Ranked variants of a minibinder against a streptococcal DUF386 protein

The target was a DUF386 family protein from Streptococcus.

Target sequence: MIYDLIENIGHYKGLDPYFDKAIASIQSADYLHQDIGGYQVDGDRVFYMVQENKLVEPVNRFEYHRRYADLHFLVSGEEVISYAYDTNAELEPFSITSDIGFLAASKQLDLVINNRFFAFFFPGEAHLPNQVSGLGRQVRKCVYKIWIED

Starting minibinder sequence: RDIFELTQEEFEETAEALAERLKKEGGEPKEAAELLARLEDYSSAQAILIQLPELREYFEEVLEEQ

Backbone model:
């Protein structure tokens, strides 16, 4: 997982060609001009969503993906996203069609996400987004889905 | 109505209605609809609809009936 300032995102160029496309899209700041919705950068391989979410209290049910990486940051507000660096067995069968599975964390790191910091989760990395941070429950967020070719 | 213009509450209500319909009537993609209805992460819920056009069609159909 990567946690860094959005202004430093160019340092991660060259890790993956689809990630490079997401980086270029983020650096263009195109997401700032979008209404709530879904937007393609490269078909189904790189796309993003602009959303307004209500934050919740955490439950130990972390999500992970097998085909897409997630890149999270906010347009406005503040959110806690947890990264599980040690997990128990799956809570339910992985959904191939929805590209999502669920795990209980045994050890985690809590990350503050806002308009300055992003978090990037590789396929297989369990994370728990959408948590209250103490600055209010309404946020506007941007999430990139990035196909990671293996 | 555009599914991306819904409030989170409207989205959640439609997802519950869709899951309930497919539970009673059967049909593909029932399991994805049930998953959609219990997701707490709205960004993941919208990502599923973008990735599954058949599920999105059912969702839009239920939305129009409300």
């Amino acid at each position: 997982m990567i946690y860094d300032l959005i202004e430093n995102i160019g340092h991660y160029k060259g890790l993956d060609p689809y990630f490079d496309k997401a980086i270029a899209s983020i650096q263009s700041a195109d997401y700032l001009h979008q209404d709530i919705g879904g937007y393609q950068v490269d078909g189904d391989r790189v796309f993003y969503m602009v959303q307004e979410n209500k934050l919740v209290e955490p439950v130990n049910r972390f999500e992970y993906h097998r085909r897409y990486a997630d890149l999270h940051f906010l347009v406005s507000g503040e959110e806690v996203i947890s990264y599980a660096y040690d997990t128990n067995a799956e809570l339910e069968p992985f959904s191939i069609t929805s590209d999502i599975g669920f795990l209980a964390a045994s050890k985690q790191l809590d990350l503050v996400i806002n308009n300055r910091f992003f978090a990037f989760f590789f396929p297989g990395e369990a994370h728990l987004p959408n948590q209250v941070s103490g600055l209010g429950r309404q946020v506007r967020k941007c999430v990139y889905k990035i196909w990671i070719e293996d | 109505r555009d599914i991306f213009e819904l409030t989170q509450e409207e989205f959640e209500e439609t997802a519950e209605a869709l899951a309930e319909r497919l539970k009673k009537e059967g049909g593909e993609p029932k399991e994805a609809a049930e998953l959609l209805a219990r997701l707490e992460d709205y960004s993941s819920a919208q990502a599923i609809l973008i990735q599954l056009p058949e599920l999105r069609e059912y969702f839009e159909e239920v939305l129009e009936e409300q």

All structures and binding outcomes described here were computed predictions, and none was measured in an experiment.

1. The first candidate carried I50W, and predicted binding rose sharply over the starting design. In the binder's third helix, isoleucine had rested against target F47. Tryptophan kept that contact and spread across target G38, Y39, Q40 and M49, suggesting that its broad ring covered a surface the smaller side chain could not span. This candidate became the incumbent, the best design so far and the basis for further mutations.

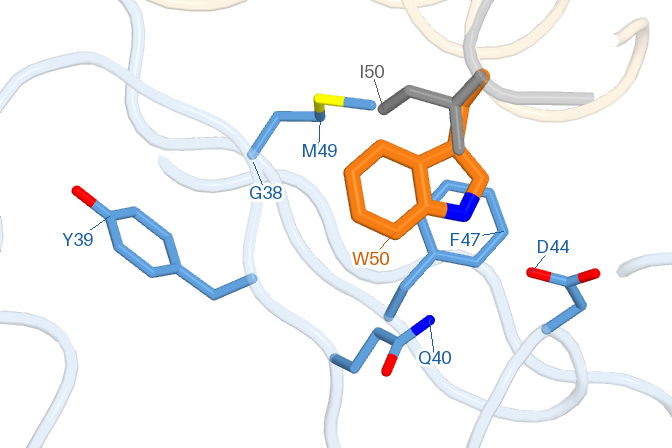
I50W near target G38, Y39, Q40, F47 and M49, with the old side chain gray, the new one orange and target residues blue. Only one of the repeated predictions is pictured each time, with dashes for its possible hydrogen bonds; the text goes by what most predictions agree on, which may be fewer bonds.

2. When it came to W50L with Q51S, modelled binding got much worse. The incumbent's W50 had packed widely, while its Q51 touched target F47 and hydrogen-bonded to target Y68. With both side chains shortened, the binder could not be placed reliably. Lost packing was a plausible cause, though neither mutation could be blamed alone.

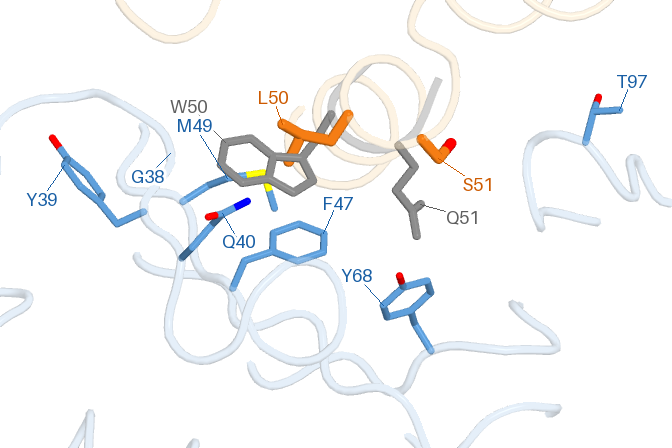
W50L and Q51S with target Y39, F47, M49 and Y68.

3. The Q46L and W50I candidate was predicted to be a far worse binder than the incumbent. Leucine at binder position 46, in the third helix, lay against target F47 and M49 but gave up glutamine's hydrogen bond to target Q51. Isoleucine at 50 reached only target D44 and F47. The missing bond and the narrower coverage may both have mattered.

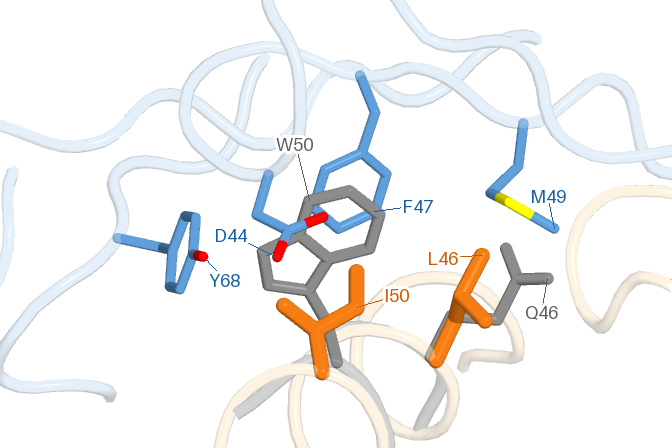
Q46L and W50I with target D44, F47 and M49, the old binder laid onto the new pose.

4. Introduced into the incumbent, S43K and I48L produced a large loss in computed binding. In the third helix, binder S43 had hydrogen-bonded to target Q51 and nestled against target V143, while binder I48 touched target S98. No dependable complex emerged. Lysine may have been too long for the serine's site, but its effect was not separated from leucine's.

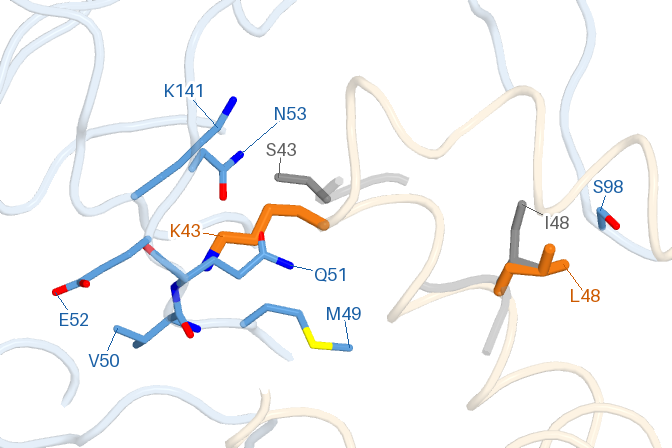
S43K and I48L laid onto the earlier pose, with target Q51, N53, S98 and K141.

5. With R38Y and A47Y, predicted binding dropped steeply. Binder R38, in the second helix, had formed a salt bridge with target E92, and binder A47, in the third, had sat against target K145. The candidate's position on the target was uncertain. One tyrosine removed a positive charge and the other added considerable bulk, and either could have disturbed the fit.

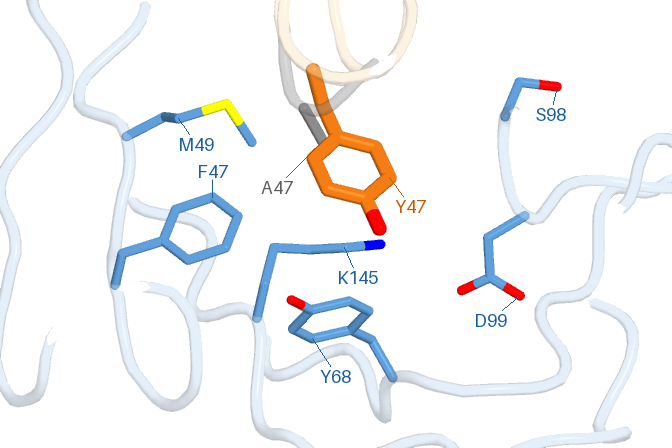
A47Y with target F47, Y68, D99 and K145.

6. For E5Q with Q51I, modelled binding got better. Binder E5, in a loop near the N terminus, had only grazed target I36 and G37, whereas glutamine hydrogen-bonded to the I36 backbone. Isoleucine at 51 surrendered a hydrogen bond to target Y68 but still packed against that ring and target F47, plausibly good partners for a nonpolar side chain. Binder W50 also gained a hydrogen bond to target D44. Both mutations were carried forward, their separate contributions unknown.

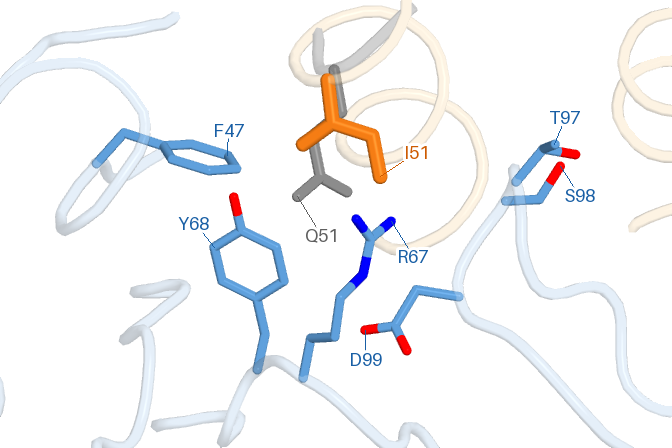
Q51I with target F47, Y68 and S98.

7. The F4W and I48H candidate was computed to bind far worse than the incumbent. Tryptophan at binder loop position 4 kept the contact with target G37 and added M49. Histidine at 48 exchanged packing against target S98 for a hydrogen bond to its backbone. Elsewhere, binder S43 lost touch with target V143. These contacts did not clearly explain so large a decline.

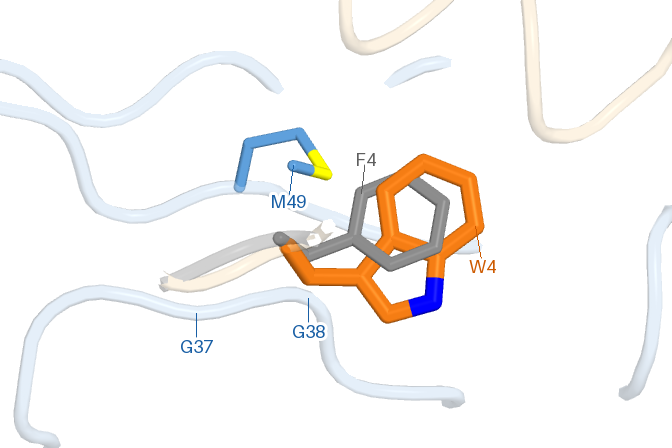
F4W with target G37, G38 and M49.

8. Placed in the incumbent, W50Y and L52Q produced essentially no net change in predicted binding. Tyrosine kept only target F47 from tryptophan's broad footprint. Glutamine, in the loop after the third helix, retained leucine's contact with target T97 and added a hydrogen bond to target S98. That bond may have offset a loss, or tyrosine may have been an adequate substitute. The incumbent stayed.

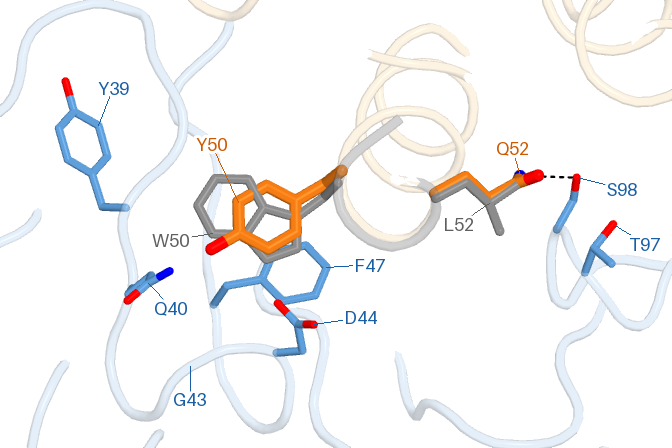
W50Y and L52Q with target Y39, D44, F47, T97 and S98.

9. The next candidate combined L39I and I51R, and computed binding fell heavily. Binder L39, in the loop before the third helix, had leaned on target I100 and F102, and binder I51 on target F47 and Y68. No trustworthy bound arrangement was found. A charge may have been costly beside those aromatic rings, although the change at 39 could also have contributed.

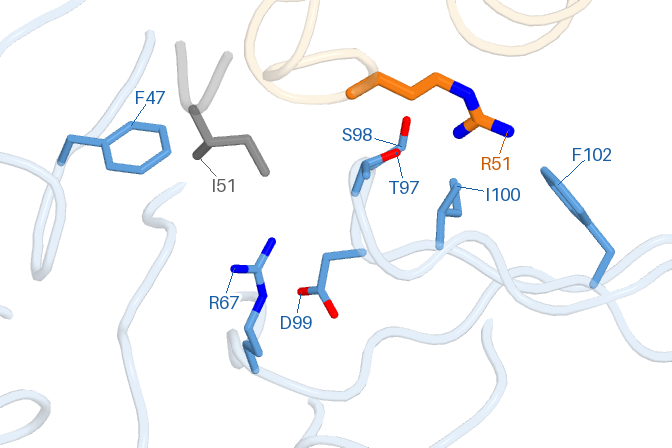
I51R laid onto the earlier pose, with target F47, R67, S98 and D99.

10. In the case of Y42K, predicted binding got much worse. Binder Y42, at the start of the third helix, had packed against target N53, and the lysine variant could not be positioned with confidence. As the only mutation, Y42K accounted for the loss, probably because a flexible, charged chain could not replace a flat ring.

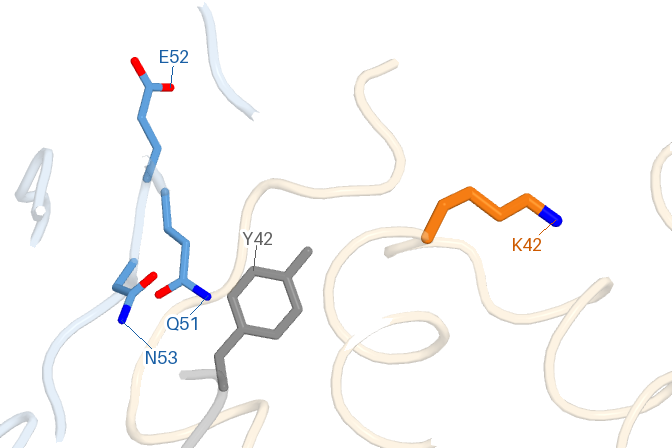
Y42K laid onto the earlier pose, with target Q51, E52 and N53.

11. The E31Y candidate was modelled as about as good a binder as the incumbent. Glutamate, in the binder's second helix, had made no lasting contact with the target. Tyrosine hydrogen-bonded to target E92 and touched target S95. The added contacts brought no evident benefit, perhaps because they lay at the rim of the interface, and the mutation was not kept.

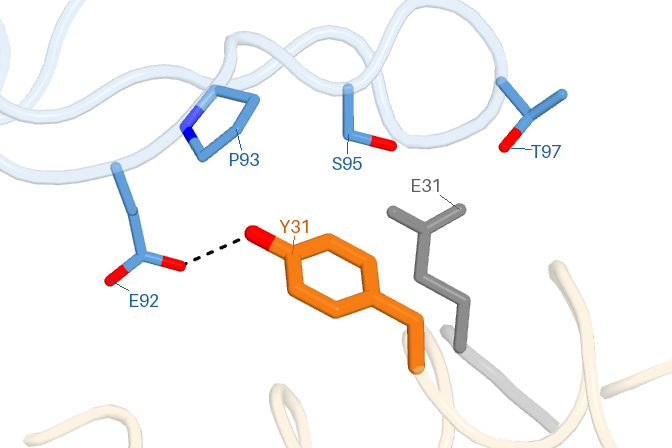
E31Y with target E92, P93, S95 and T97.

12. Added to the incumbent, S44D and I51S caused a large loss in predicted binding. Binder S44, in the third helix, had hydrogen-bonded to target E63. Aspartate touched target I100 but brought a negative charge close to target E63 and D70, where repulsion was likely. Serine at 51 merely brushed target F47, giving up isoleucine's packing against the aromatic rings. Either change could have been costly.

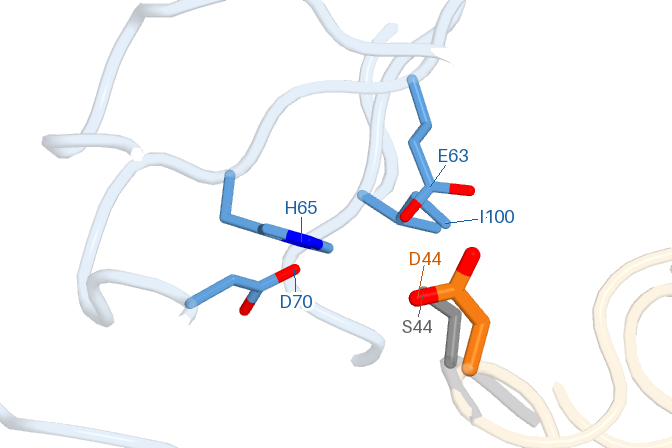
S44D with target E63, H65, D70 and I100.

13. With R38G and D41Y, modelled binding dropped. Tyrosine at binder loop position 41 removed a negative charge near target E63, hydrogen-bonded to that residue and extended the packing to target N130. Glycine at 38, however, lost the salt bridge to target E92 and may have loosened the second helix. An apparently helpful change could thus have been masked by its partner.

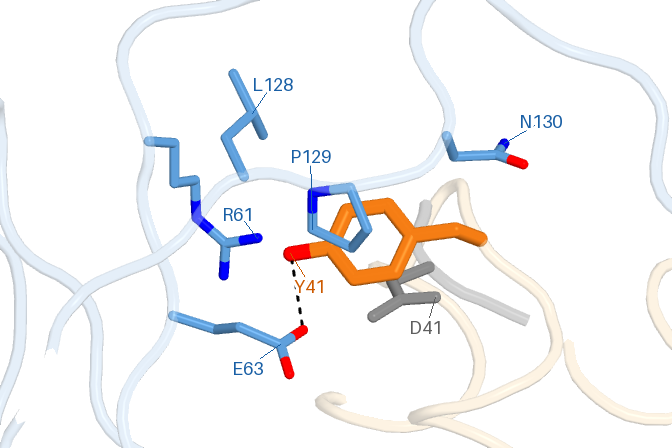
D41Y with target R61, E63, P129 and N130.

14. When S44D was paired with W50F, computed binding got much worse. Aspartate again faced the acidic target residues E63 and D70. Phenylalanine kept target G38 and F47 but missed Y39 and Q40, and it lacked the ring nitrogen needed for a hydrogen bond to target D44. Both S44D candidates fared badly, consistent with repulsion, although neither isolated that mutation.

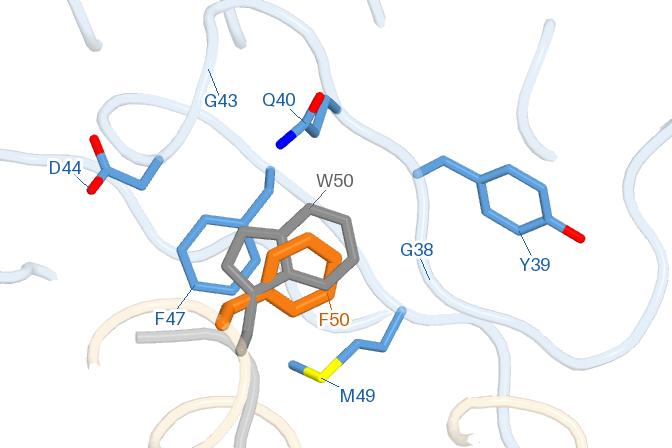
W50F with target G38, Y39, Q40, D44 and F47.

15. The Y42A and S43K candidate was expected to bind far worse than the incumbent. Alanine no longer reached target N53. Lysine lay against target Q51 and hydrogen-bonded to it through the binder backbone, but serine's side-chain bond and its contact with target V143 were gone. This suggested again that the start of the third helix suited a ring followed by a small residue.

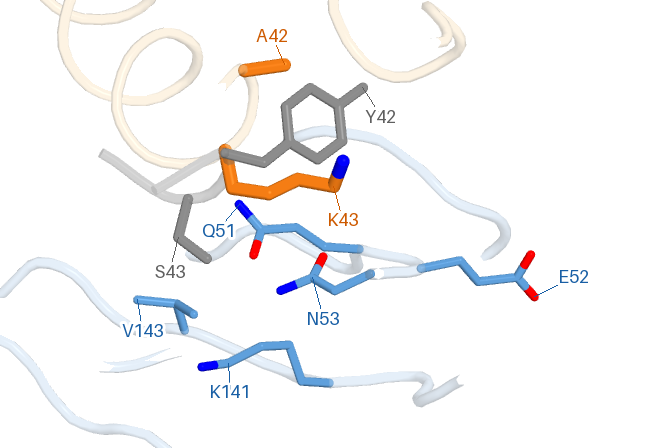
Y42A and S43K with target Q51, N53, K141 and V143.

16. Introduced into the incumbent, L39T and Y42F produced a gain in predicted binding. Threonine only skimmed target I100 and F102, where leucine had packed, while phenylalanine kept target N53 and added target Q51. Nearby, the backbone of binder R38 gained a hydrogen bond to target R61, and binder D41 gained one to target N130. The loop may have settled more favorably, but neither mutation could take sole credit. Both entered the new incumbent.

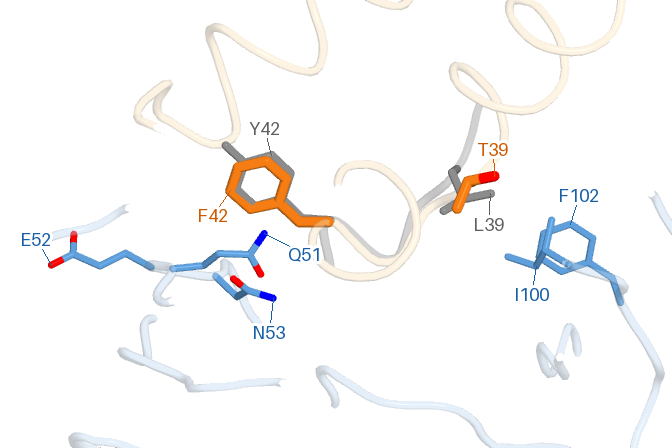
L39T and Y42F with target Q51, N53, I100 and F102.

17. Another candidate carried R38K and S44H, and modelled binding fell sharply. Binder R38 had paired with target E92, and binder S44 had hydrogen-bonded to target E63. The variant's placement was too uncertain to assign contacts. Lysine preserved the charge with a shorter reach, while histidine may have crowded the serine's site, so the cause remained unresolved.

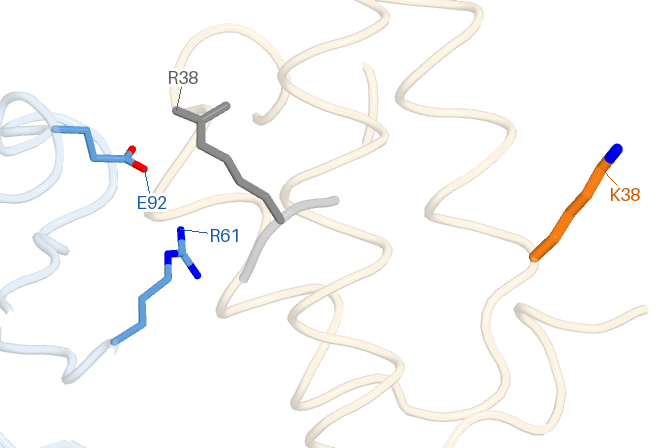
R38K laid onto the earlier pose, with target R61 and E92.

18. As for R38F, predicted binding got worse. Phenylalanine kept the backbone hydrogen bond to target R61 and removed the positive charge beside it, but forfeited the salt bridge to target E92. Binder D41 also lost its hydrogen bond to target N130. The salt bridge appeared to be worth more than relief from the neighboring like charge.

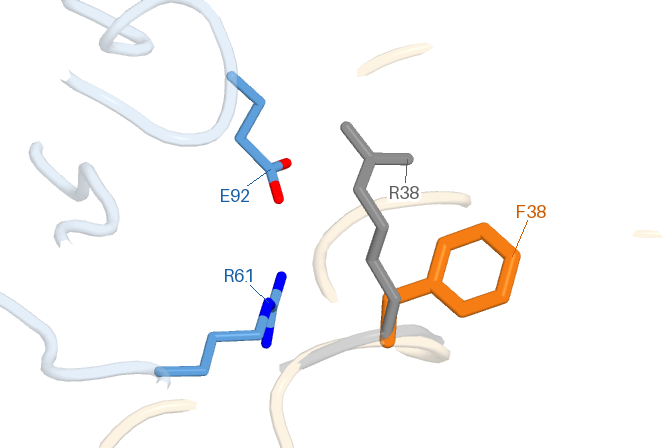
R38F with target R61 and E92.

19. The W50I candidate was computed to be a worse binder than the incumbent. Isoleucine held on to target F47 but lost target G38, Y39 and Q40, along with the hydrogen bond to target D44. This reversal of the first mutation supported the inference that tryptophan's reach still mattered after other positions had changed.

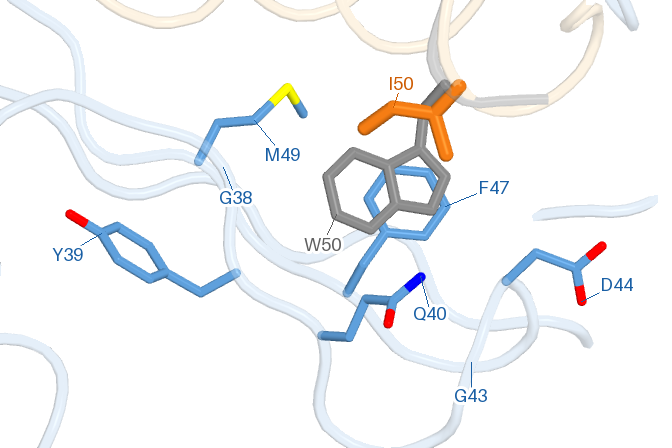
W50I with target G38, Y39, Q40, D44 and F47.

The best design overall was candidate 16, which carried E5Q, L39T, Y42F, I50W and Q51I. It was predicted to bind far better than the start, and its interface was modelled with confidence.

Final sequence: RDIFQLTQEEFEETAEALAERLKKEGGEPKEAAELLARTEDFSSAQAILWILPELREYFEEVLEEQ

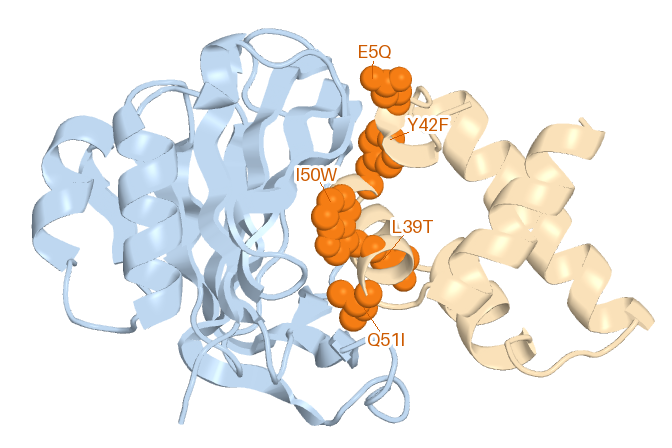
The final complex, with the target pale blue, the binder pale orange and the side chains that differ from the start as orange spheres.

The predictions favored an interface carried by the binder's third helix and the residues just before it. The clearest preferences were tryptophan at 50, spanning target G38 to Q40, D44 and F47, an aromatic ring at 42 against target N53, and arginine at 38 opposite target E92. Tyrosine at 50 kept pace in its one appearance, alongside L52Q.

Paired mutations gave less certain support for isoleucine at binder position 51 against target F47 and Y68, isoleucine at 48 against target S98, alanine at 47, and small hydrogen-bonding serines at 43 and 44 facing target Q51 and E63. The predictions disfavored aliphatic residues at binder position 50, lysine at 42 and phenylalanine at 38. They also went against candidates with serine or arginine at 51, bulky side chains at 43, 44 or 47, or a negative charge at 44 beside target E63 and D70.